The starting design was a 68-residue minibinder with two helices resting against its target, a hemerythrin domain-containing protein from Sedimenticola.

Target sequence: MQRNQYLRNLSSEHHQALALARDIKKACSTNEQQDALIKRVEAIFVAELLPHFDIEEQTILPALKRVGETSLVTKTLQDHAHLKKLAKSLAEPGSLVAFSSALKEHVRFEERTLFEVCQSVLTDDELATIDSLHRQSER

Starting binder sequence: QRFSEQSIRQFFSRLGFLLEFLANHYRRLLASGEARDPGVRREFAREAAREIRENRDRSIGRMERRAQ

Here is the predicted structure of the unmutated complex.
Amino acid sequence: MQRNQYLRNLSSEHHQALALARDIKKACSTNEQQDALIKRVEAIFVAELLPHFDIEEQTILPALKRVGETSLVTKTLQDHAHLKKLAKSLAEPGSLVAFSSALKEHVRFEERTLFEVCQSVLTDDELATIDSLHRQSER
Amino acid sequence: QRFSEQSIRQFFSRLGFLLEFLANHYRRLLASGEARDPGVRREFAREAAREIRENRDRSIGRMERRAQ
């Protein structure tokens, strides 16, 4: 019962993001062709990561703001902005590694801190509403 | 009504990232000299059009499902 049922789908998306971070790090360490890797990361960013950020910003962050967790809201928005900035410059030296590291650390923050606080301070009804809005956005 | 406006803003935000990525890709083709080849330019244009269409179709599908 570690992850609340209403956050499990968002956590599943986090596992996919961690897999991407690992793939980037492995490809960079083997000196593989970066252009194909950049294209893959950019495609996943637009198709999966941006919608994931949008749902968090529309559902989770307003709910946490209402209960006074403004520091977590600010941190999350800062991480999203940082990843967006890095995504636009993946061809720069070191940028793929920086993106991978930032993505991994951001997902760890969301899993270890943000979502744990959500489960502690939000009601089941609020969590169910977040899940419902997420499901609507994916349908 | 509010969901429609938010969905439109999200669509344009995601399109903006896609266009920036495409511009960056073409800039790399210019820098490498590959863009001198007309075949490379045609393939880039074809791929760009496909990616824009796929992003549009994905976004429209989300907006239509949310409206139901």
């Amino acid at each position: 019962m570690q992850r609340n049922q209403y956050l499990r789908n968002l956590s599943s998306e986090h596992h996919q993001a961690l897999a991407l971070a690992r793939d980037i790090k492995k490809a960079c360490s083997t000196n593989e062709q970066q252009d194909a890797l950049i294209k893959r990361v950019e495609a996943i960013f637009v198709a999966e990561l941006l919608p994931h950020f949008d749902i968090e910003e529309q559902t989770i962050l307003p709910a946490l703001k209402r209960v006074g967790e403004t520091s977590l809201v600010t941190k999350t928005l800062q991480d999203h902005a940082h990843l967006k900035k890095l995504a636009k410059s993946l061809a720069e030296p070191g940028s793929l590694v920086a993106f991978s590291s930032a993505l991994k650390e951001h997902v760890r923050f969301e899993e270890r801190t943000l979502f744990e606080v959500c489960q502690s301070v939000l009601t089941d009804d609020e969590l169910a509403t977040i899940d419902s809005l997420h499901r609507q956005s994916e349908r | 009504q509010r969901f429609s406006e938010q969905s439109i803003r999200q669509f344009f935000s995601r399109l903006g990232f896609l266009l920036e990525f495409l511009a960056n890709h073409y800039r790399r083709l210019l820098a490498s000299g590959e863009a001198r080849d007309p075949g490379v330019r045609r393939e880039f244009a074809r791929e760009a059009a496909r990616e824009i269409r796929e992003n549009r179709d994905r976004s429209i599908g989300r907006m239509e499902r949310r409206a139901q």

The binder's first helix laid F17 and F21 on a patch formed by target F45, V46, L50 and their neighbours, with polar residues on either side. Its second helix extended arginines toward target A47, P51 and the C-terminal end. All structures and effects on binding here were computed from a model of the interface, and none was measured.

Each round made two replacements in the parent, the best design up to that point, so their separate effects could only be inferred. Replaced residues always belonged to the binder, and the partners they touched to the target.

## Round 1: H25D and R62F

H25 had hydrogen-bonded to target K39, while R62 lay against P51, bonded to the S137 backbone and formed a salt bridge with E138. Predicted affinity decreased sharply, and the variant could not be placed reliably. Phenylalanine could supply neither of arginine's polar interactions, and aspartate may have been repelled by nearby target E42.

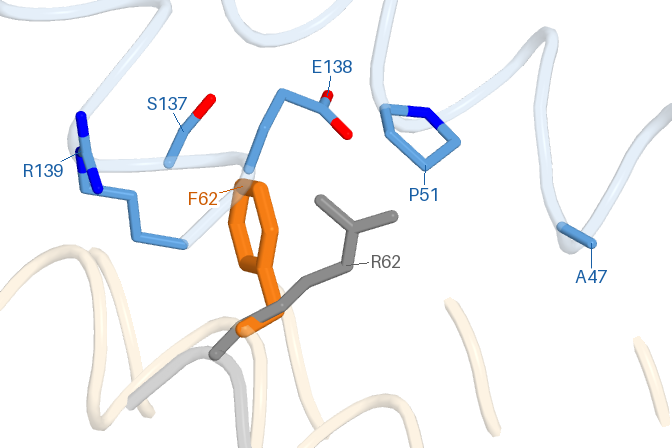
R62F overlaid on the parent's pose near target P51, S137 and E138, with the old side chain gray, the new one orange and target residues blue. Here and below, any dashes link polar atoms that lie close in one sampled model; some don't hold up in repeat predictions, and the text doesn't count them.

## Round 2: R14F and R65F

R14 had rested on target L50 and P51 and paired with D54; R65 had held the backbone of R139. The result was a large predicted loss, with no dependable binding geometry. Both sites gave up hydrogen-bond donors for rigid rings, which may have left polar target groups unsatisfied.

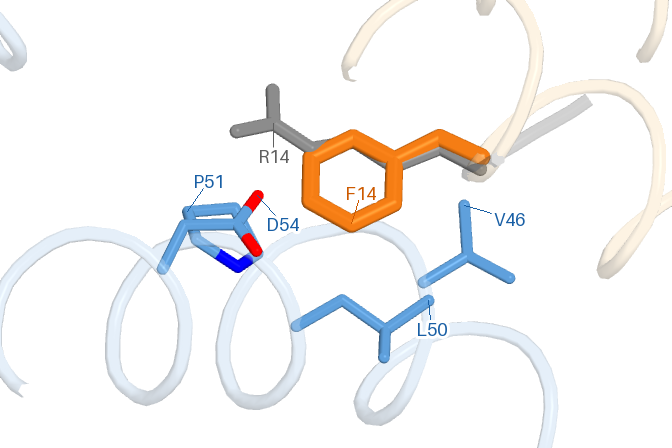
R14F overlaid on the parent's pose, beside target V46, L50, P51 and D54.

## Round 3: E20D and R66Y

E20 had leaned on target K88, and R66 on Q136. This variant scored below the parent. D20 formed a salt bridge with K88, but Y66 only grazed Q136, and binder R58 and R62 lost their packing on target A47 and P51. A looser second helix may have outweighed the new charge pair.

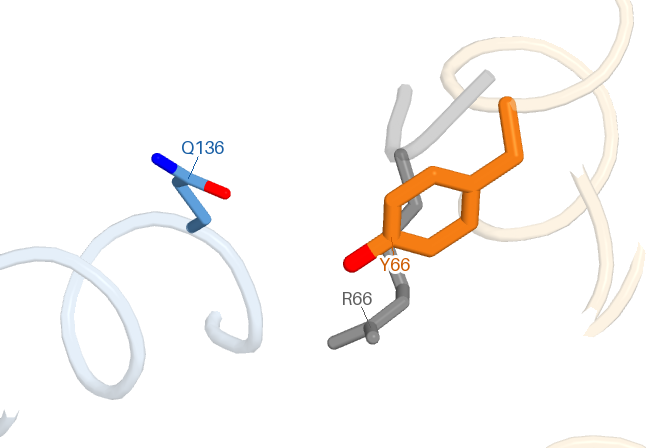
R66Y beside target Q136, with the old binder overlaid on the new pose.

## Round 4: F21M and N55A

F21 had nestled among target E42, F45, V46, A87 and K88, whereas N55 merely brushed V46. Predicted affinity was much lower, and the binder's position became uncertain. F21M was the likelier cause: methionine is hydrophobic, but its flexible chain lacks a ring's broad, flat face.

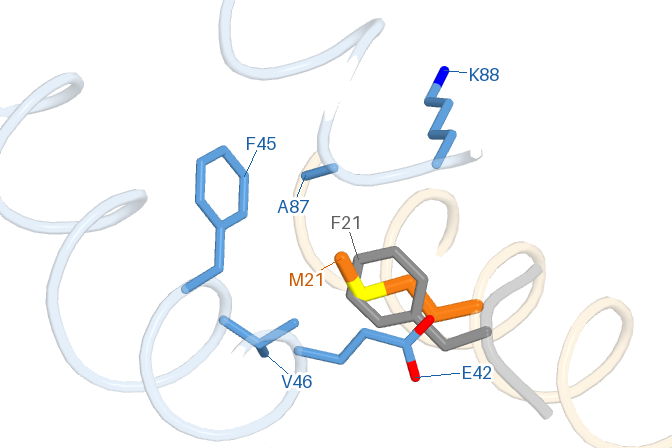
F21M among target E42, F45, V46, A87 and K88.

## Round 5: R14F and R65M

These replacements removed R14's salt bridge to target D54 and R65's hydrogen bond to the R139 backbone. The pair was predicted to be very harmful and gave no trustworthy pose. Sharing R14F with round 2 cast suspicion on that ring, although both variants had also lost R65.

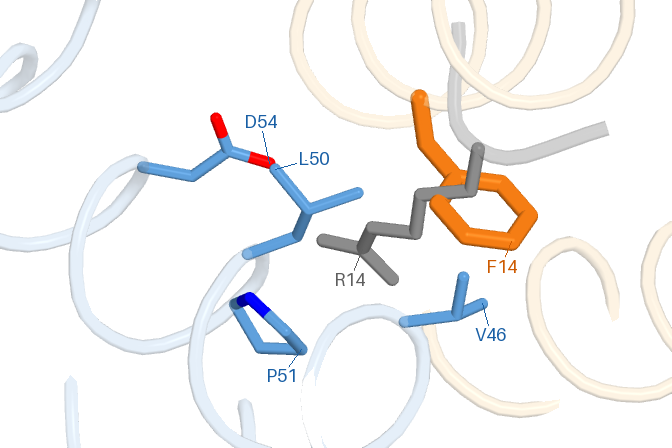
R14F near target V46, L50, P51 and D54.

## Round 6: F21Q and R65K

F21 had covered the patch around target F45 and V46, and R65 had reached R139. The variant scored far below the parent, without a well-defined complex. Lysine preserved the charge at position 65, so the more probable culprit was polar glutamine on a largely hydrophobic surface. Together with round 4, this suggested a need for the ring.

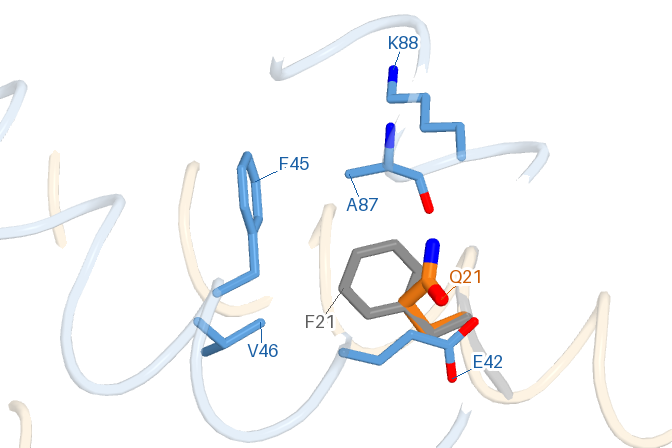
F21Q overlaid on the parent's pose, among target E42, F45, V46, A87 and K88.

## Round 7: R14N and D37N

R14 had spanned target L50, P51 and D54, while D37 sat in the binder's loop without a lasting partner. Predicted affinity increased, and both replacements entered the parent.

N14 hydrogen-bonded to the backbone of target V46. Binder R62 and R65 gained backbone bonds to target A47 and Q136, and binder Q10 added packing on target Q58. A small polar residue may have let the helices settle in a way phenylalanine could not. The salt bridge to D54 appeared dispensable, though a contribution from D37N remained possible.

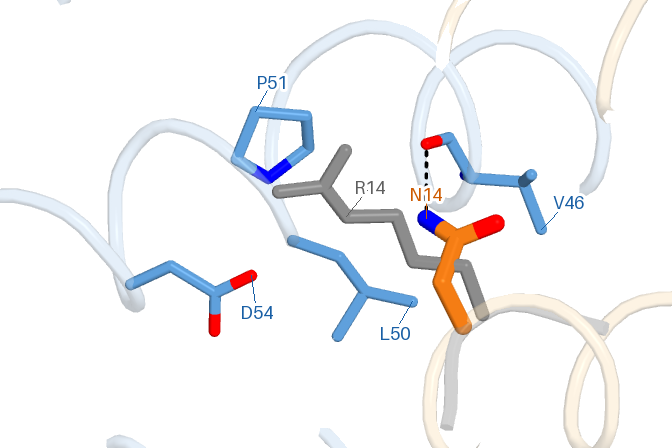
R14N beside target V46, L50, P51 and D54.

## Round 8: R28D and R58A

R28 had formed a salt bridge with target D35, and R58 had covered A47. A steep predicted loss followed, and the binding arrangement was unresolved. D28 would have set one acid against another, while alanine removed most of the side chain that reached A47. Either could have accounted for the result.

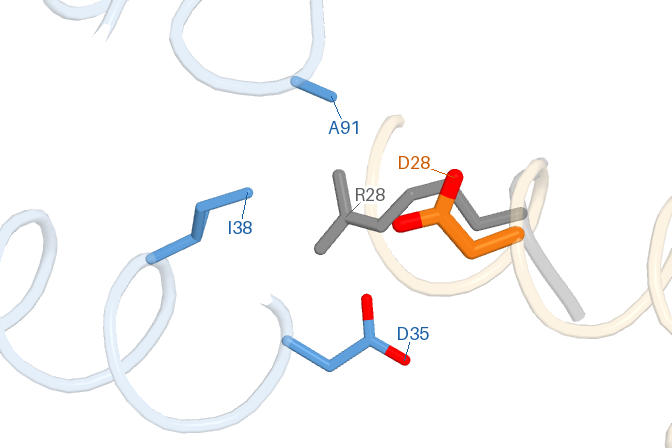
R28D near target D35, I38 and A91.

## Round 9: Q10K and L18V

Q10 had touched target D54 and hydrogen-bonded to Q58; L18 had rested on V46. The pair was predicted to be harmless but no improvement, so the parent stayed. K10 formed salt bridges with D54 and E57, and V18 still reached V46. Binder E20, however, lost the salt bridge it had by then made with target K88, perhaps cancelling any benefit.

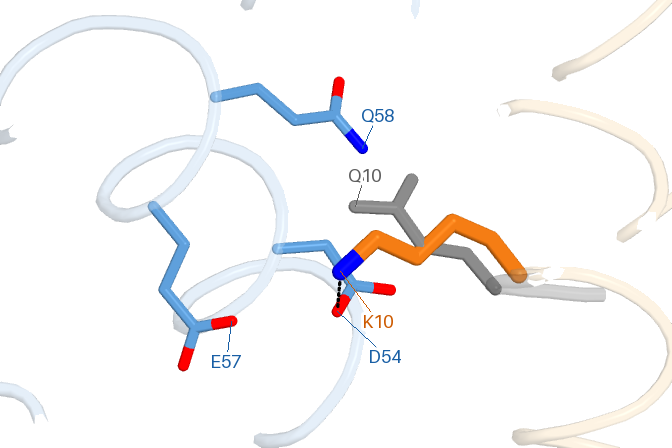
Q10K beside target D54, E57 and Q58.

## Round 10: E20A and H25Y

E20 had paired with target K88, and H25 had bonded to K39. Predicted affinity decreased greatly, leaving no credible pose. Alanine offered neither charge nor reach, and tyrosine may have been too bulky and rigid for histidine's place. Both interactions with these lysines may thus have been disrupted together.

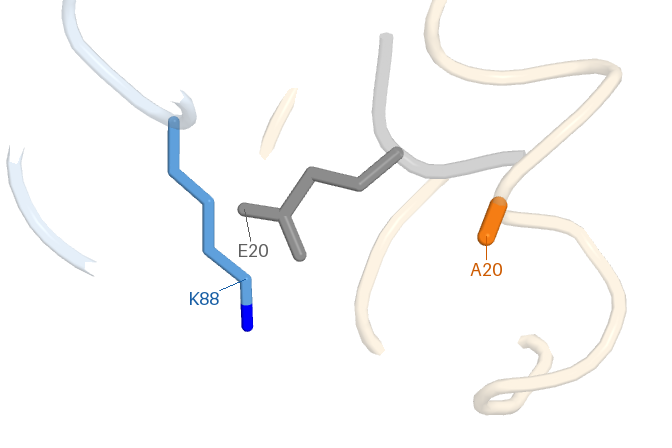
E20A overlaid on the parent's pose, next to target K88.

## Round 11: N55H and R62Y

N55 had made glancing contact with target V46, while R62 lay on P51 and bonded to the A47 backbone. Predicted affinity was lower. H55 remained marginal, and Y62 rested on S137 instead. Binder N14 exchanged its bond to target V46 for contacts with L50 and D54, and binder E20 lost its salt bridge. The ring may have shifted the binder by failing to reproduce arginine's hold.

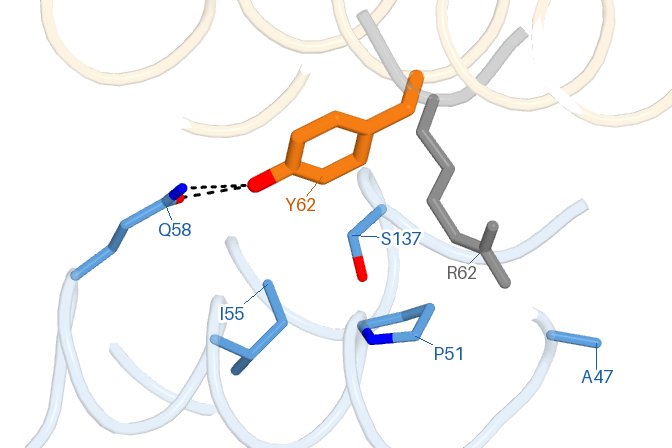
R62Y among target A47, P51, I55, Q58 and S137.

## Round 12: Q6R and S59E

Q6 had lain against target Q58, and S59 had no consistent partner. The variant scored above the parent and replaced it. R6 still packed on Q58, E59 just skimmed V46 and P51, and binder Q10 lost its hold on target Q58. These contacts did not explain the predicted gain. Glutamate favors helices more than serine does, so a steadier binder was one possibility.

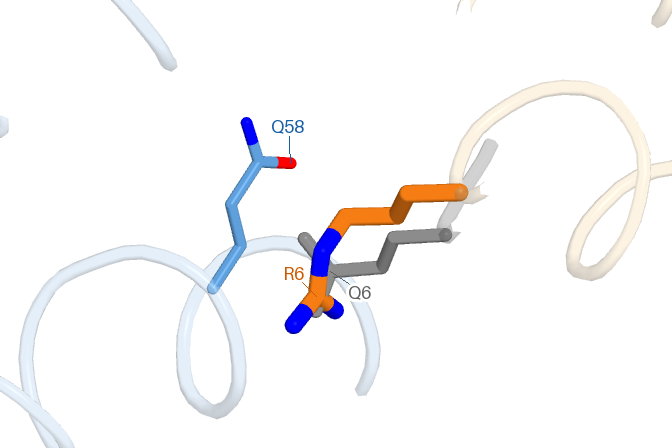
Q6R beside target Q58.

## Round 13: F17L and F21R

F17 had sat against target F45, L50, K84 and K88, with F21 covering the adjoining patch. Predicted affinity was far lower, and no convincing complex emerged. Leucine reduced the hydrophobic surface, while arginine brought a charge into it. Since other variants lacking F21 had also fared badly, this round said little about F17 alone.

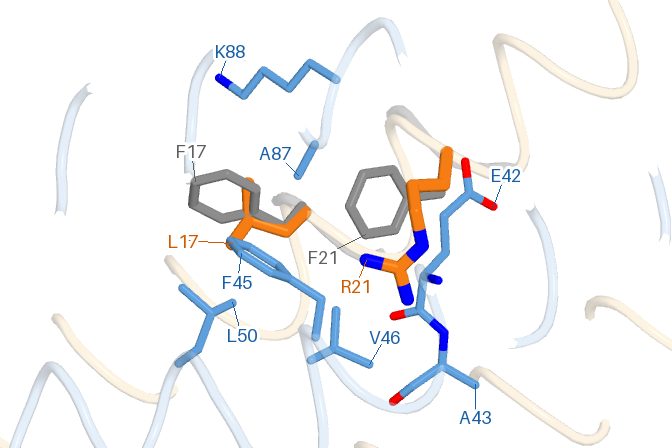
F21R and F17L overlaid on the parent's pose, near target F45, V46, L50, A87 and K88.

## Round 14: N24A and R66M

N24 had hydrogen-bonded to the backbone of target K88, and R66 had only brushed I55, Q58 and S137. Predicted affinity was essentially unchanged, and neither replacement was kept. A24 lost contact, while M66 settled on Q136 and S137. Binder R6 gained a backbone bond to target D54, and binder R62 lost its bond to target A47. Either both sites were tolerant or the changes offset each other.

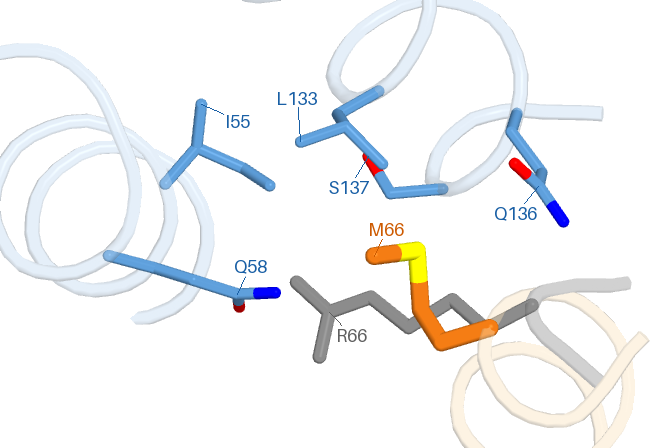
R66M near target I55, Q58, L133, Q136 and S137.

## Round 15: E20R and R66K

E20 had been salt-bridged to target K88, whereas R66 made only light contacts around S137. The predicted loss was severe, with no reliable placement of the binder. R66K was a conservative change at a site that had just accepted methionine, so repulsion between R20 and K88 seemed the stronger explanation.

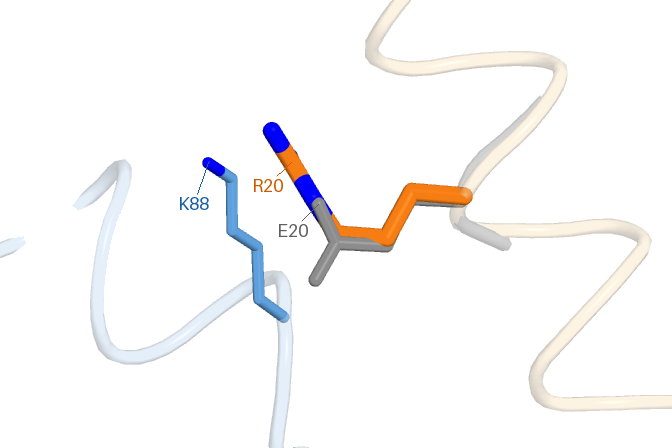
E20R overlaid on the parent's pose, next to target K88.

## Round 16: G16E and H25R

G16 had no regular contact with the target, and H25 had packed against and bonded to K39. The round brought a predicted gain, and both replacements were carried forward.

R25 stayed against K39 and added a salt bridge to target E42, while binder R28 gained packing on target A91. Arginine's length and charge plausibly reached an acid that aspartate would have repelled and tyrosine could not pair with. E16 still had no steady partner, but replacing flexible glycine may have stabilized the helix.

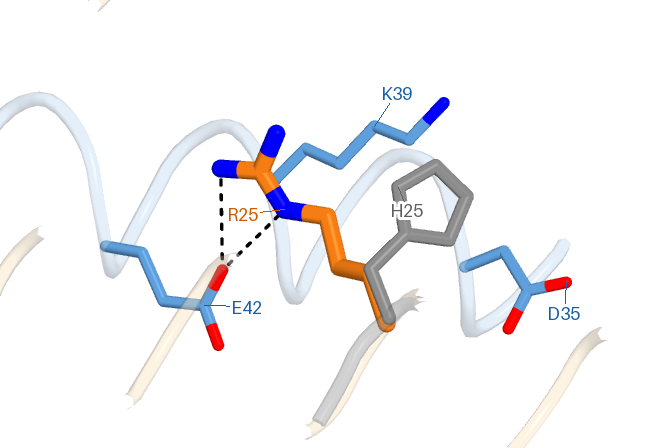
H25R beside target D35, K39 and E42.

## Round 17: E20Q and R65F

E20 had paired with target K88, and R65 had bonded to the backbones of S137 and E138. Predicted affinity decreased. Q20 kept its packing without the salt bridge, F65 lay on Q136 and R139 without hydrogen bonds, and binder F21 slipped off target K88. Similar bulk apparently could not make up for the missing polar interactions.

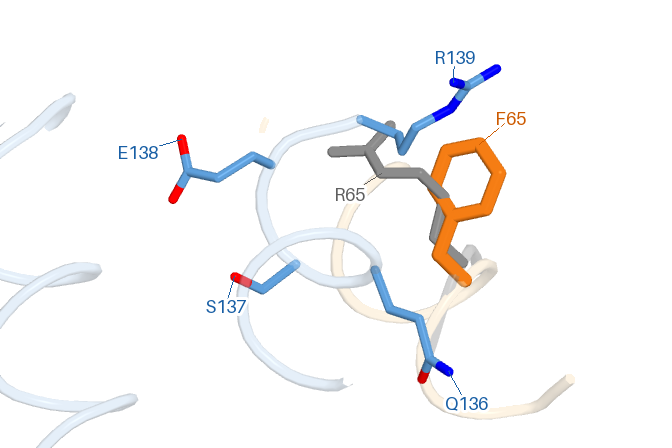
R65F beside target Q136, S137, E138 and R139.

## Round 18: E20S and R58Q

E20 had held target K88, and R58 had rested on A47. The variant scored far below the parent. S20 scarcely reached K88, and the binder's new Q58 found no stable partner. Binder R62 also left target P51, and binder R65 lost its bond to target S137. The shorter side chains probably loosened both helices at once.

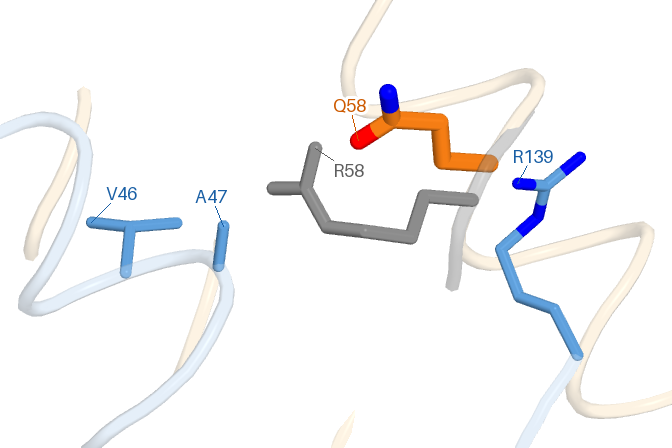
R58Q near target V46, A47 and R139.

## Round 19: R25N and E59R

R25 had engaged target K39 and E42, while E59 lightly touched V46 and P51. This combination was predicted to be strongly harmful, and its pose was indeterminate. Asparagine lacked the charge to pair with E42, and R59 may have crowded an already arginine-rich helix.

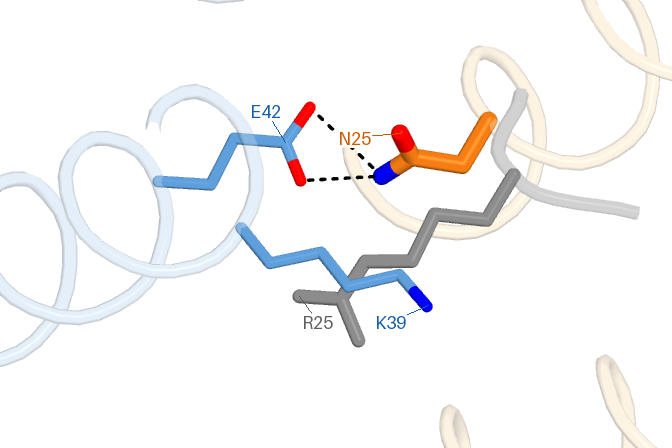
R25N beside target K39 and E42.

## The final design and what the target favored

The best design came from round 16 and carried Q6R, R14N, G16E, H25R, D37N and S59E. It scored far above the start, with a confidently predicted interface that also included a salt bridge from binder E47 to target K39.

Final binder sequence: QRFSERSIRQFFSNLEFLLEFLANRYRRLLASGEARNPGVRREFAREAAREIRENRDREIGRMERRAQ

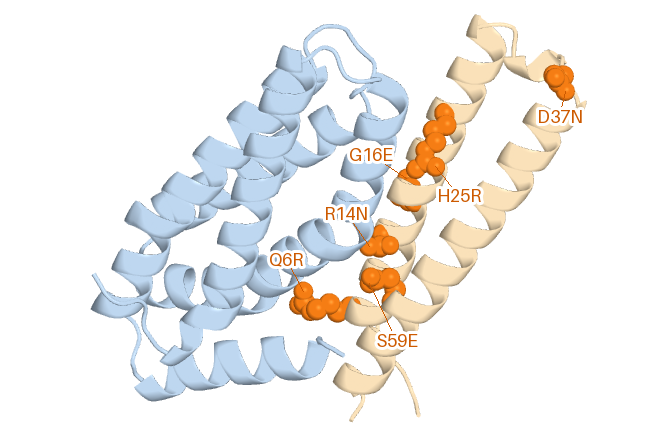
The final complex, with the target pale blue, the binder pale orange and side chains that differ from the start as orange spheres.

Although no replacement was tested alone, the predictions favored an aromatic center, with binder F17 and especially F21 covering the surface around target F45, V46 and L50. Around it they favored long, complementary charges: binder E20 facing target K88, R25 facing E42, and R28 facing D35. Binder position 14 suited a small polar side chain able to bond to the target backbone. On the second helix, binder arginines 58, 62 and 65 were preferred for covering target A47 and P51 and bonding to the C-terminal backbone. Binder positions 10, 18, 24 and 66 appeared more forgiving.

The predictions argued against removing the ring at binder position 21, placing rings at 14, 62 or 65, shortening 58, and neutralizing or reversing the charges at 20, 25 and 28.